A binder at this site faced a mixed chemical problem. The target, a TolC family protein from Rhodocytophaga, presented nonpolar side chains that needed covering, strand and loop backbone that needed hydrogen-bond partners, and charged groups that would be costly to strip of water. The binder was a nanobody, and both chains were numbered sequentially, without an antibody numbering scheme. Every structure and outcome described here was computed from a predicted interface, and none was measured.

Target sequence: MPPSLKSFINSCLFLCLFIVQACTSDVEETQVLEAAQAYARQNSDIAVNIQAESILEDYARVKVTPKNPGEADEALMYLKKVKGRWEGISLGTGFSPEDYEKLGIPEKIR

Starting nanobody: DVQLQESGGGLVQAGGSLRLSCAASGSISSFKTVGWWRQAPGKEREFVARIIPGFIITLADSVKGRFTISIDSAENTLALQMNRLKPEDTAVYYCFAKSSSEYWGQGTQVTVSS

The two are predicted to dock like this:
Amino acid sequence: MPPSLKSFINSCLFLCLFIVQACTSDVEETQVLEAAQAYARQNSDIAVNIQAESILEDYARVKVTPKNPGEADEALMYLKKVKGRWEGISLGTGFSPEDYEKLGIPEKIR
Amino acid sequence: DVQLQESGGGLVQAGGSLRLSCAASGSISSFKTVGWWRQAPGKEREFVARIIPGFIITLADSVKGRFTISIDSAENTLALQMNRLKPEDTAVYYCFAKSSSEYWGQGTQVTVSS
């Protein structure tokens, strides 16, 4: 049995793991941003940028920035992954320690 | 009919903090606007802070940097965190929600003493 066949199979498995890992990371950020848009529930006359700042385990932090600073204030949105789906759980301009604890937000993404 | 109930008002020294909370009988996420207004004795009711559920937030210039507003979808509550309070912040604070109609809470008194 030629050793090149075993080496080829192992190399293909390793390459597939890299591809799956990269796709999973991009897919997670995309799913977070899609859930953030769904949490918004409307098209606003105010244009905003939505940026995933952190994704940690089952929690995500998204920053919402108005494209024109005078039209609105910057906001933070927190999302939680529940049963494999990302859902918005809170939106605000600031959060107290009590808010973070009630929401279950990990300290690293507060 | 939507019912809004404020809590967390009280007496505080200047420089102190208070947190107001508003519980709603209907889903806060379903309103076109939720927010806080306040009314000082002998004055007209004035805007403090507003969220269009989703992602648009506006605060009055007089409270920016001192007040923050947030919603908790699971608890169905709207909060106003008031820091570095001044005597000028003394007022009755009203929770406000708008859909096809406007809804107001009964108000909660905030008194800031020197």

In the starting model, the binder's CDR2 covered nonpolar target residues, while framework residues Ile69, Ile71 and Ser73 paired with the backbone of target Thr93, Leu91 and Ile89. Each mutant was compared with the parent sequence, meaning the best design so far.

The first mutant, P53G/G54P/I56L, altered CDR2, where Pro53 and Gly54 grazed the target around Ala40 and Ile56 rested on target Ile46. Modeling suggested that the binder lost much of its affinity. Pro54 met target Tyr39 and Ala40, and Leu56 added target Ala72, but binder Ile71 stopped packing against target Leu91. Position 54 may have needed the backbone freedom of glycine.

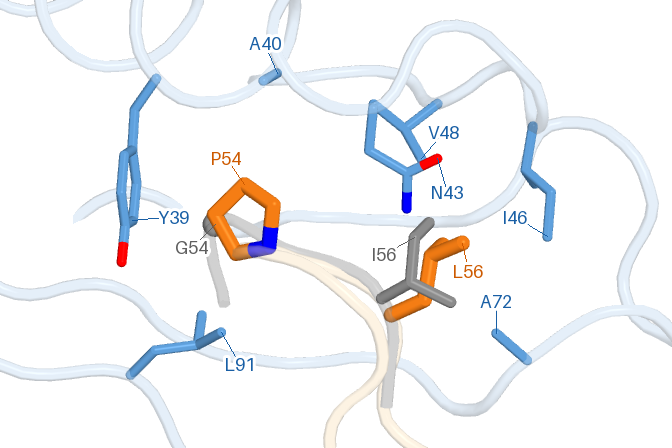
I56L and G54P near target Tyr39, Ala40 and Ile46, with old side chains gray, new ones orange and target residues blue. Only one of the repeated predictions is pictured each time, with dashes for its possible hydrogen bonds; the text counts only contacts that most of the models share.

P53G/G54P/I57T combined the same proline shift with a substitution of Ile57, which shared a backbone hydrogen bond with target Asp73 and lay against Ala75 and Leu91 through Thr93. This appeared to impair predicted binding severely, and no reliable complex emerged. Either Pro54 or a hydroxyl on a largely nonpolar patch could have been responsible.

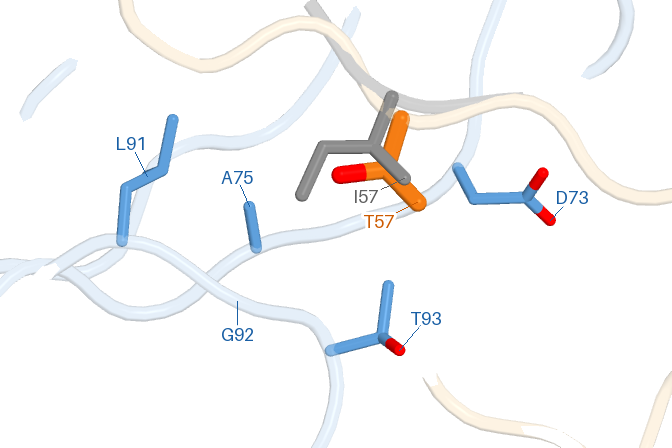
I57T laid onto the parent's pose, near target Asp73, Ala75 and Leu91.

P53G/I57V replaced the lightly engaged Pro53 and shortened the well-packed Ile57. With it applied, predicted binding was enhanced, and the mutant became the parent sequence. Gly53 formed a backbone hydrogen bond with target Arg41, while Val57 kept target Asp73, Ala75 and Thr93. Binder Lys32 and Ile51 gained packing as Leu59 and Ile71 lost some. Removing proline may have let the loop settle, though neither substitution was tested alone.

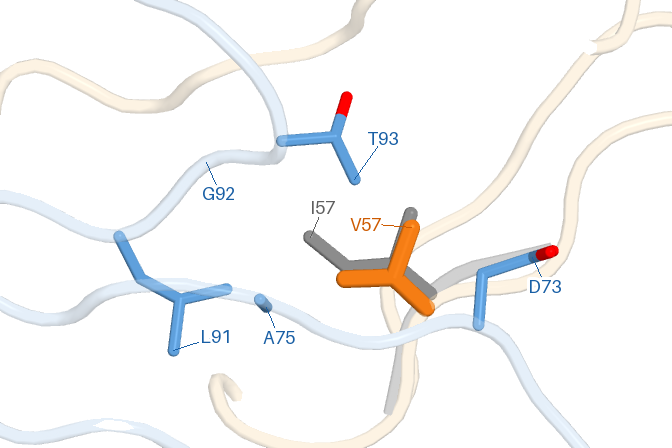
I57V beside target Asp73, Ala75 and Thr93.

S29N changed a CDR1 serine that leaned on target Arg41 and bonded to it through the backbone. Modeling suggested a gain in affinity, and the substitution was carried forward. Asn29 kept the hydrogen bond and packed against target Tyr39, probably helped by its longer reach.

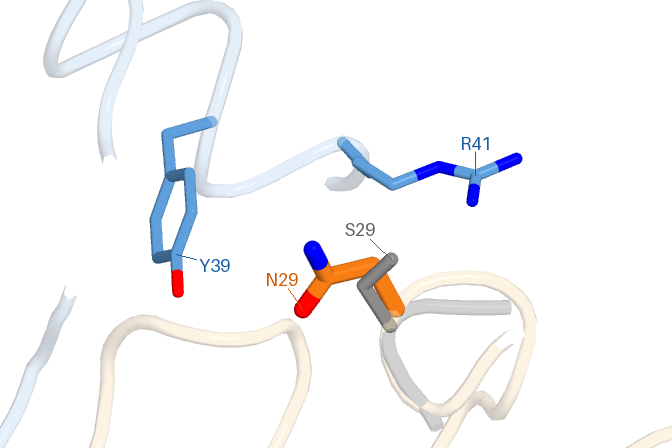
S29N with target Tyr39 and Arg41.

F31L/I56V/S99G altered two binder residues without steady contacts, plus Ile56, which touched target Ile46 and Val48. It appeared to have little effect on predicted binding and was set aside. Val56 traded target Val48 for Ser44, Leu31 grazed target Gln42, and Gly99 stayed unengaged, suggesting little net change.

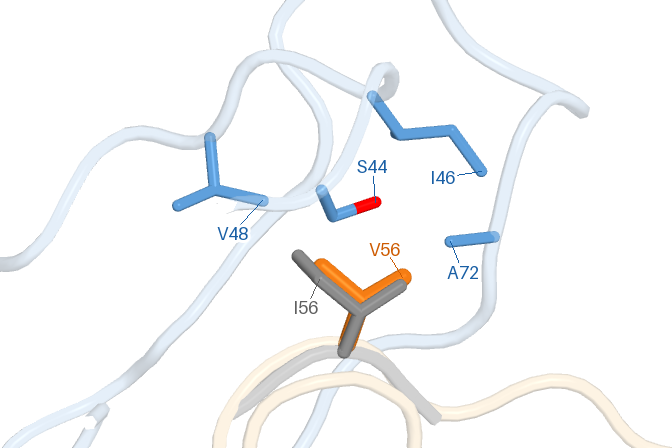
I56V among target Ser44, Ile46 and Val48.

I51K put a charge where isoleucine had lain against target Leu91. Computed binding was sharply reduced, and the binder could not be placed reliably. An ammonium group probably found nothing beside leucine to repay its loss of water.

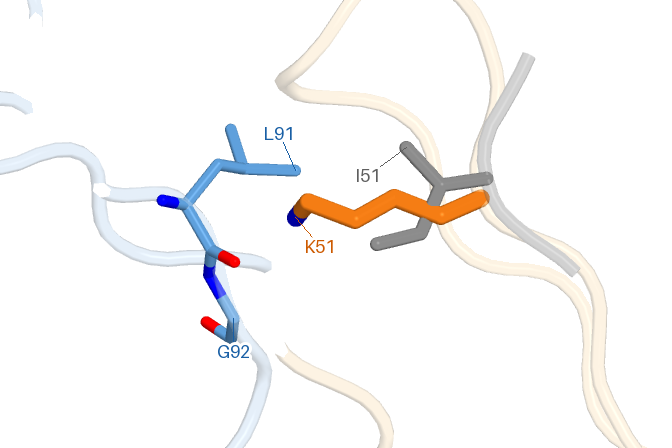
I51K laid onto the parent's pose, near target Leu91 and Gly92.

I51W/F55N/V57N replaced three nonpolar anchors: Ile51 on target Leu91, Val57 on target Ala75 and Thr93, and Phe55 among target Ala40, Val48, Ile50, Val64 and Met77. Modeling suggested a large loss of affinity, with no dependable binding geometry. Buried amides, tryptophan's bulk or both may have been to blame.

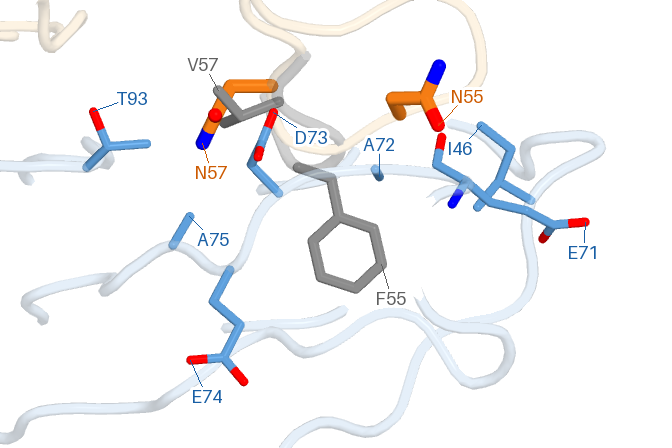
F55N and V57N laid onto the parent's pose, near target Ile46, Asp73 and Ala75.

K32A truncated a CDR1 lysine that lay along target Gln42. It appeared to weaken predicted binding greatly. Ala32 only brushed that glutamine, a small change that did not explain so large an effect.

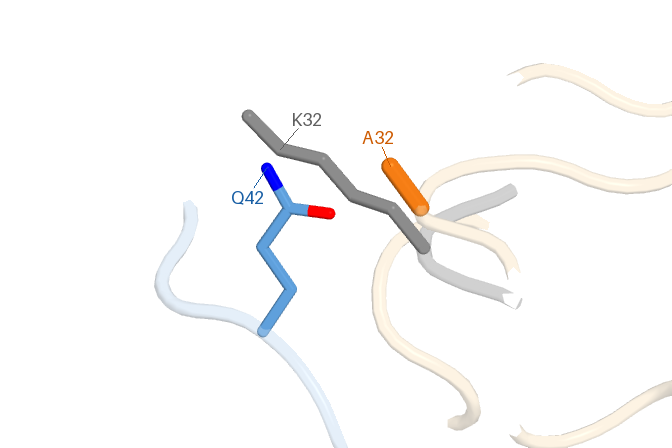
K32A next to target Gln42.

I56V, now alone, trimmed the side chain touching target Ile46 and Val48. With it applied, modeled binding was roughly maintained, and the parent sequence stood. Val56 still covered target Ile46, so the contact with Val48 seemed dispensable.

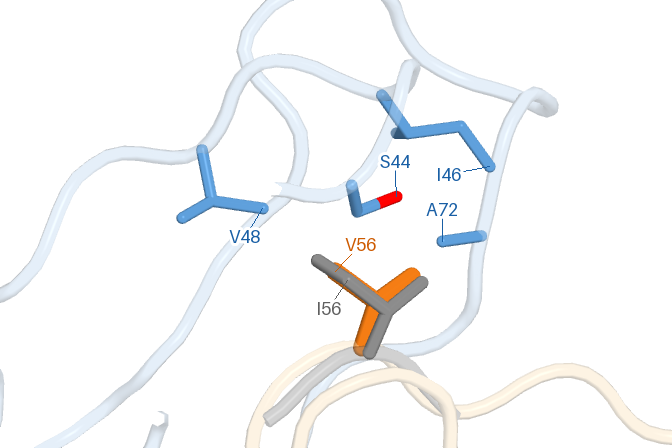
I56V near target Ile46, Val48 and Ala72.

F55D exchanged the ring in the target's nonpolar pocket, around Val64 and Met77, for a carboxylate. Modeling suggested a steep fall in affinity and gave no trustworthy complex. The likely cost was dehydrating a charge among side chains unable to stabilize it.

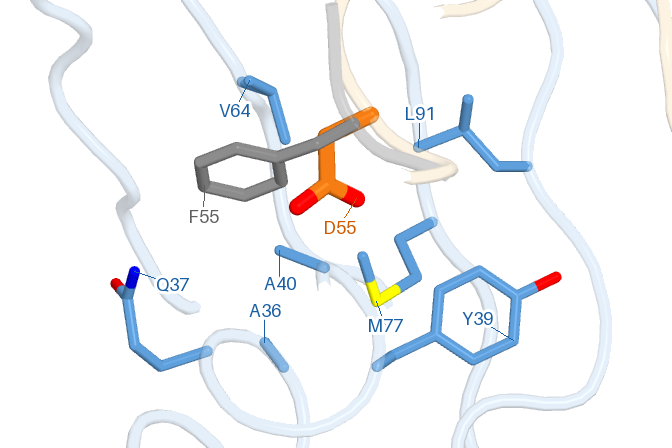
F55D laid onto the parent's pose, among target Ala40, Val64 and Met77.

V57Y/L59R enlarged two residues whose backbones bonded to target Asp73, with Val57 also covering target Ala75 and Thr93. The pair appeared to impair predicted binding heavily, leaving the binder's placement uncertain. Arginine might in principle have paired with the aspartate, but tyrosine was perhaps too large for position 57.

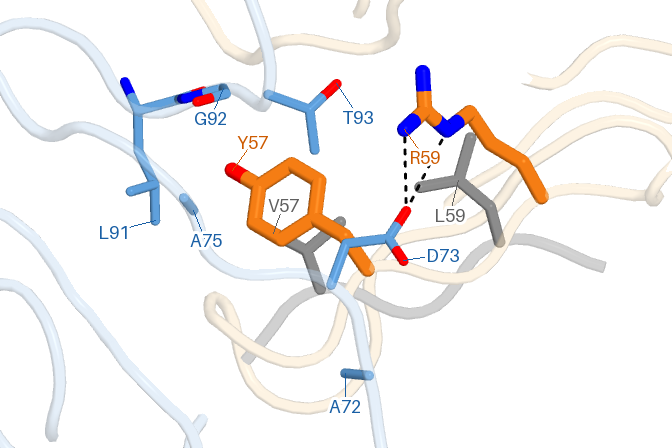
V57Y and L59R near target Asp73, Ala75 and Thr93.

G53E/F55G/T58K removed the pocket-filling Phe55 ring and changed Gly53 and Thr58, which by then only skimmed the target around Arg41 and Glu71, respectively. Predicted binding was enhanced, making this the new parent sequence. Glu53 formed a salt bridge with target Arg41 and a backbone hydrogen bond to Asn43. Binder Gly54 paired with the backbone of target Ala40 and Arg41, and binder Phe31 also bonded to that arginine. Gly55 and Lys58 made only glancing contact, and binder Lys32, Ile51 and Leu59 lost packing. A flexible glycine pair may have allowed a polar network that outweighed the missing ring, although the individual contributions were not separated.

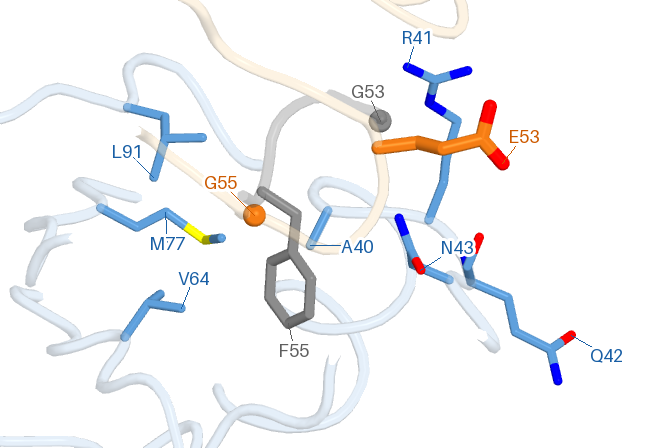
F55G and G53E with target Ala40, Arg41, Asn43 and Val64.

F31Y added a hydroxyl to a residue whose backbone bonded to target Arg41. Modeling suggested that the binder retained its affinity, and the parent sequence was kept. Tyr31 made the same bond, plausibly because the ring took no part in it, though binder Glu53 lost its bond to target Asn43.

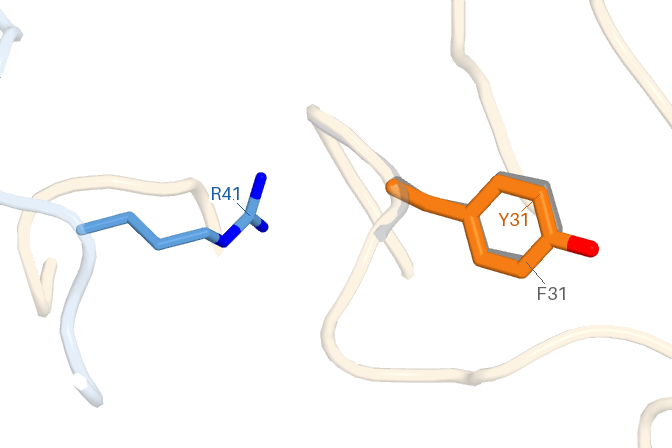
F31Y beside target Arg41.

I51V/V57H changed Ile51, now barely reaching target Leu91, and Val57, seated on target Ala75, Leu91 and Thr93. It appeared to damage predicted binding badly. Val51 lost steady contact, while His57 kept valine's partners and added target Gly92. Elsewhere, binder Asn29, Glu53 and Ser70 lost contacts with target Tyr39, Asn43 and Phe95, respectively, so accommodating the ring may have shifted the wider interface.

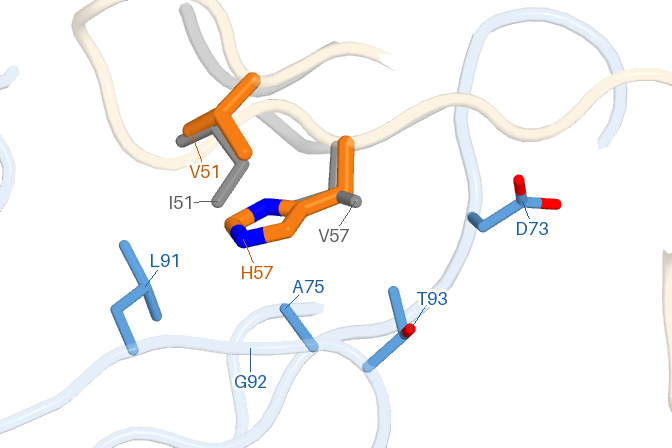
V57H and I51V near target Ala75, Leu91 and Thr93.

V57K changed only the valine on that same patch. Computed binding was greatly reduced, and no convincing complex formed. A long, charged side chain probably suited this nonpolar seat poorly, even with target Asp73 nearby.

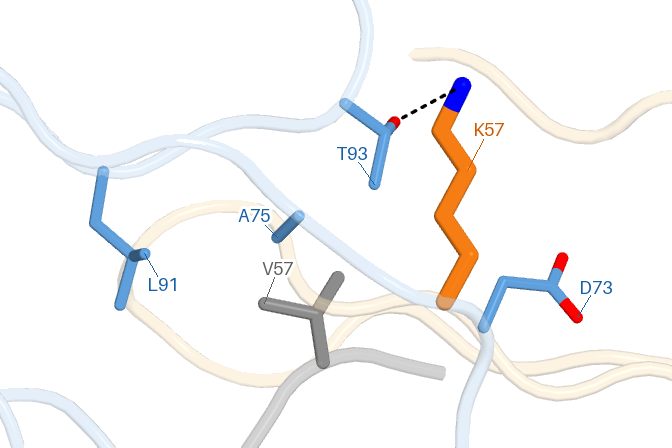
V57K with target Asp73, Ala75, Leu91 and Thr93.

I52V/K58R altered residues in faint contact with the target, Ile52 near Asn43 and Ile46, and Lys58 near Gly70 through Asp73. Modeling suggested essentially unchanged affinity, and neither substitution was kept. Arg58 hydrogen-bonded to the backbone of target Gly70 and Glu71, perhaps merely replacing bonds to water, while Val52 grazed target Asn43.

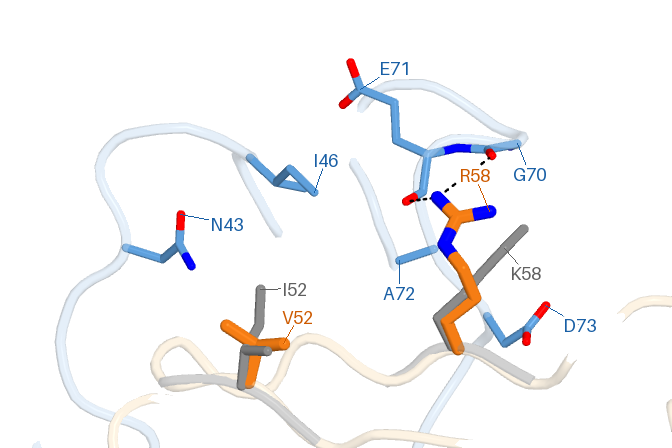
K58R and I52V near target Asn43, Gly70 and Glu71.

N29F/E53A/G54L replaced three residues that all held target Arg41, through backbone hydrogen bonds or a salt bridge. It appeared to impair predicted binding drastically. Those interactions vanished, although Leu54 pressed against target Tyr39 and Ala40. Added nonpolar bulk apparently could not replace the polar network.

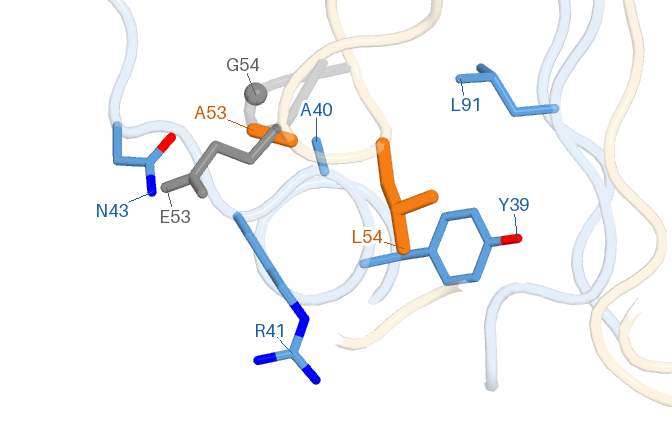
G54L and E53A near target Tyr39, Ala40 and Arg41, with the parent laid onto the mutant's pose.

N29R/L59V changed Asn29, which engaged target Tyr39 and Arg41, and Leu59, which engaged target Asp73 and Thr93. Modeled binding was about maintained, and the parent sequence stayed. Arg29 added a hydrogen bond to the backbone of target Tyr39, but Val59 lost target Thr93, and binder Glu53 and Gly54 lost backbone bonds. Gains and losses seemingly canceled.

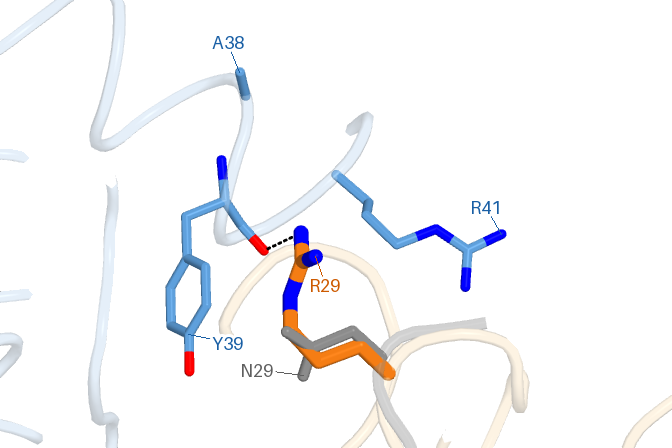
N29R with target Ala38, Tyr39 and Arg41.

The best design overall therefore carried S29N/P53E/F55G/I57V/T58K. It was predicted to bind far better than the starting nanobody, through a confidently modeled interface.

Final nanobody: DVQLQESGGGLVQAGGSLRLSCAASGSINSFKTVGWWRQAPGKEREFVARIIEGGIVKLADSVKGRFTISIDSAENTLALQMNRLKPEDTAVYYCFAKSSSEYWGQGTQVTVSS

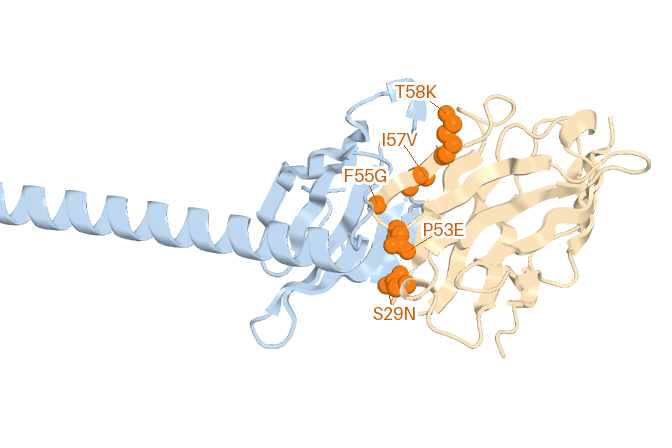
The final complex, with the target pale blue, the binder pale orange and side chains that differ from the start as orange spheres.

Taken together, the predictions favored a binder that satisfied the target's backbone and surrounded its Arg41. That meant glutamate at binder position 53, glycines at 54 and 55, and asparagine or arginine at 29 to reach target Tyr39. They also favored compact aliphatic side chains: valine at 57 against target Ala75, Leu91 and Thr93, and isoleucine or valine at 56 against target Ile46. The framework strand from Thr68 to Ser73 carried much of the remaining interface, along with salt bridges from binder Arg19 and Lys64 to target Asp99 and Asp73, though none of these was varied.

Conservative changes at binder positions 31, 52, 58 and 59 were tolerated in the models. The predictions disfavored lysine at 51 or 57, aspartate at 55 and, while Lys32 still lay against the target, its truncation. On the weaker evidence of combined substitutions, they also argued against proline or leucine at 54 and polar or aromatic side chains at 57.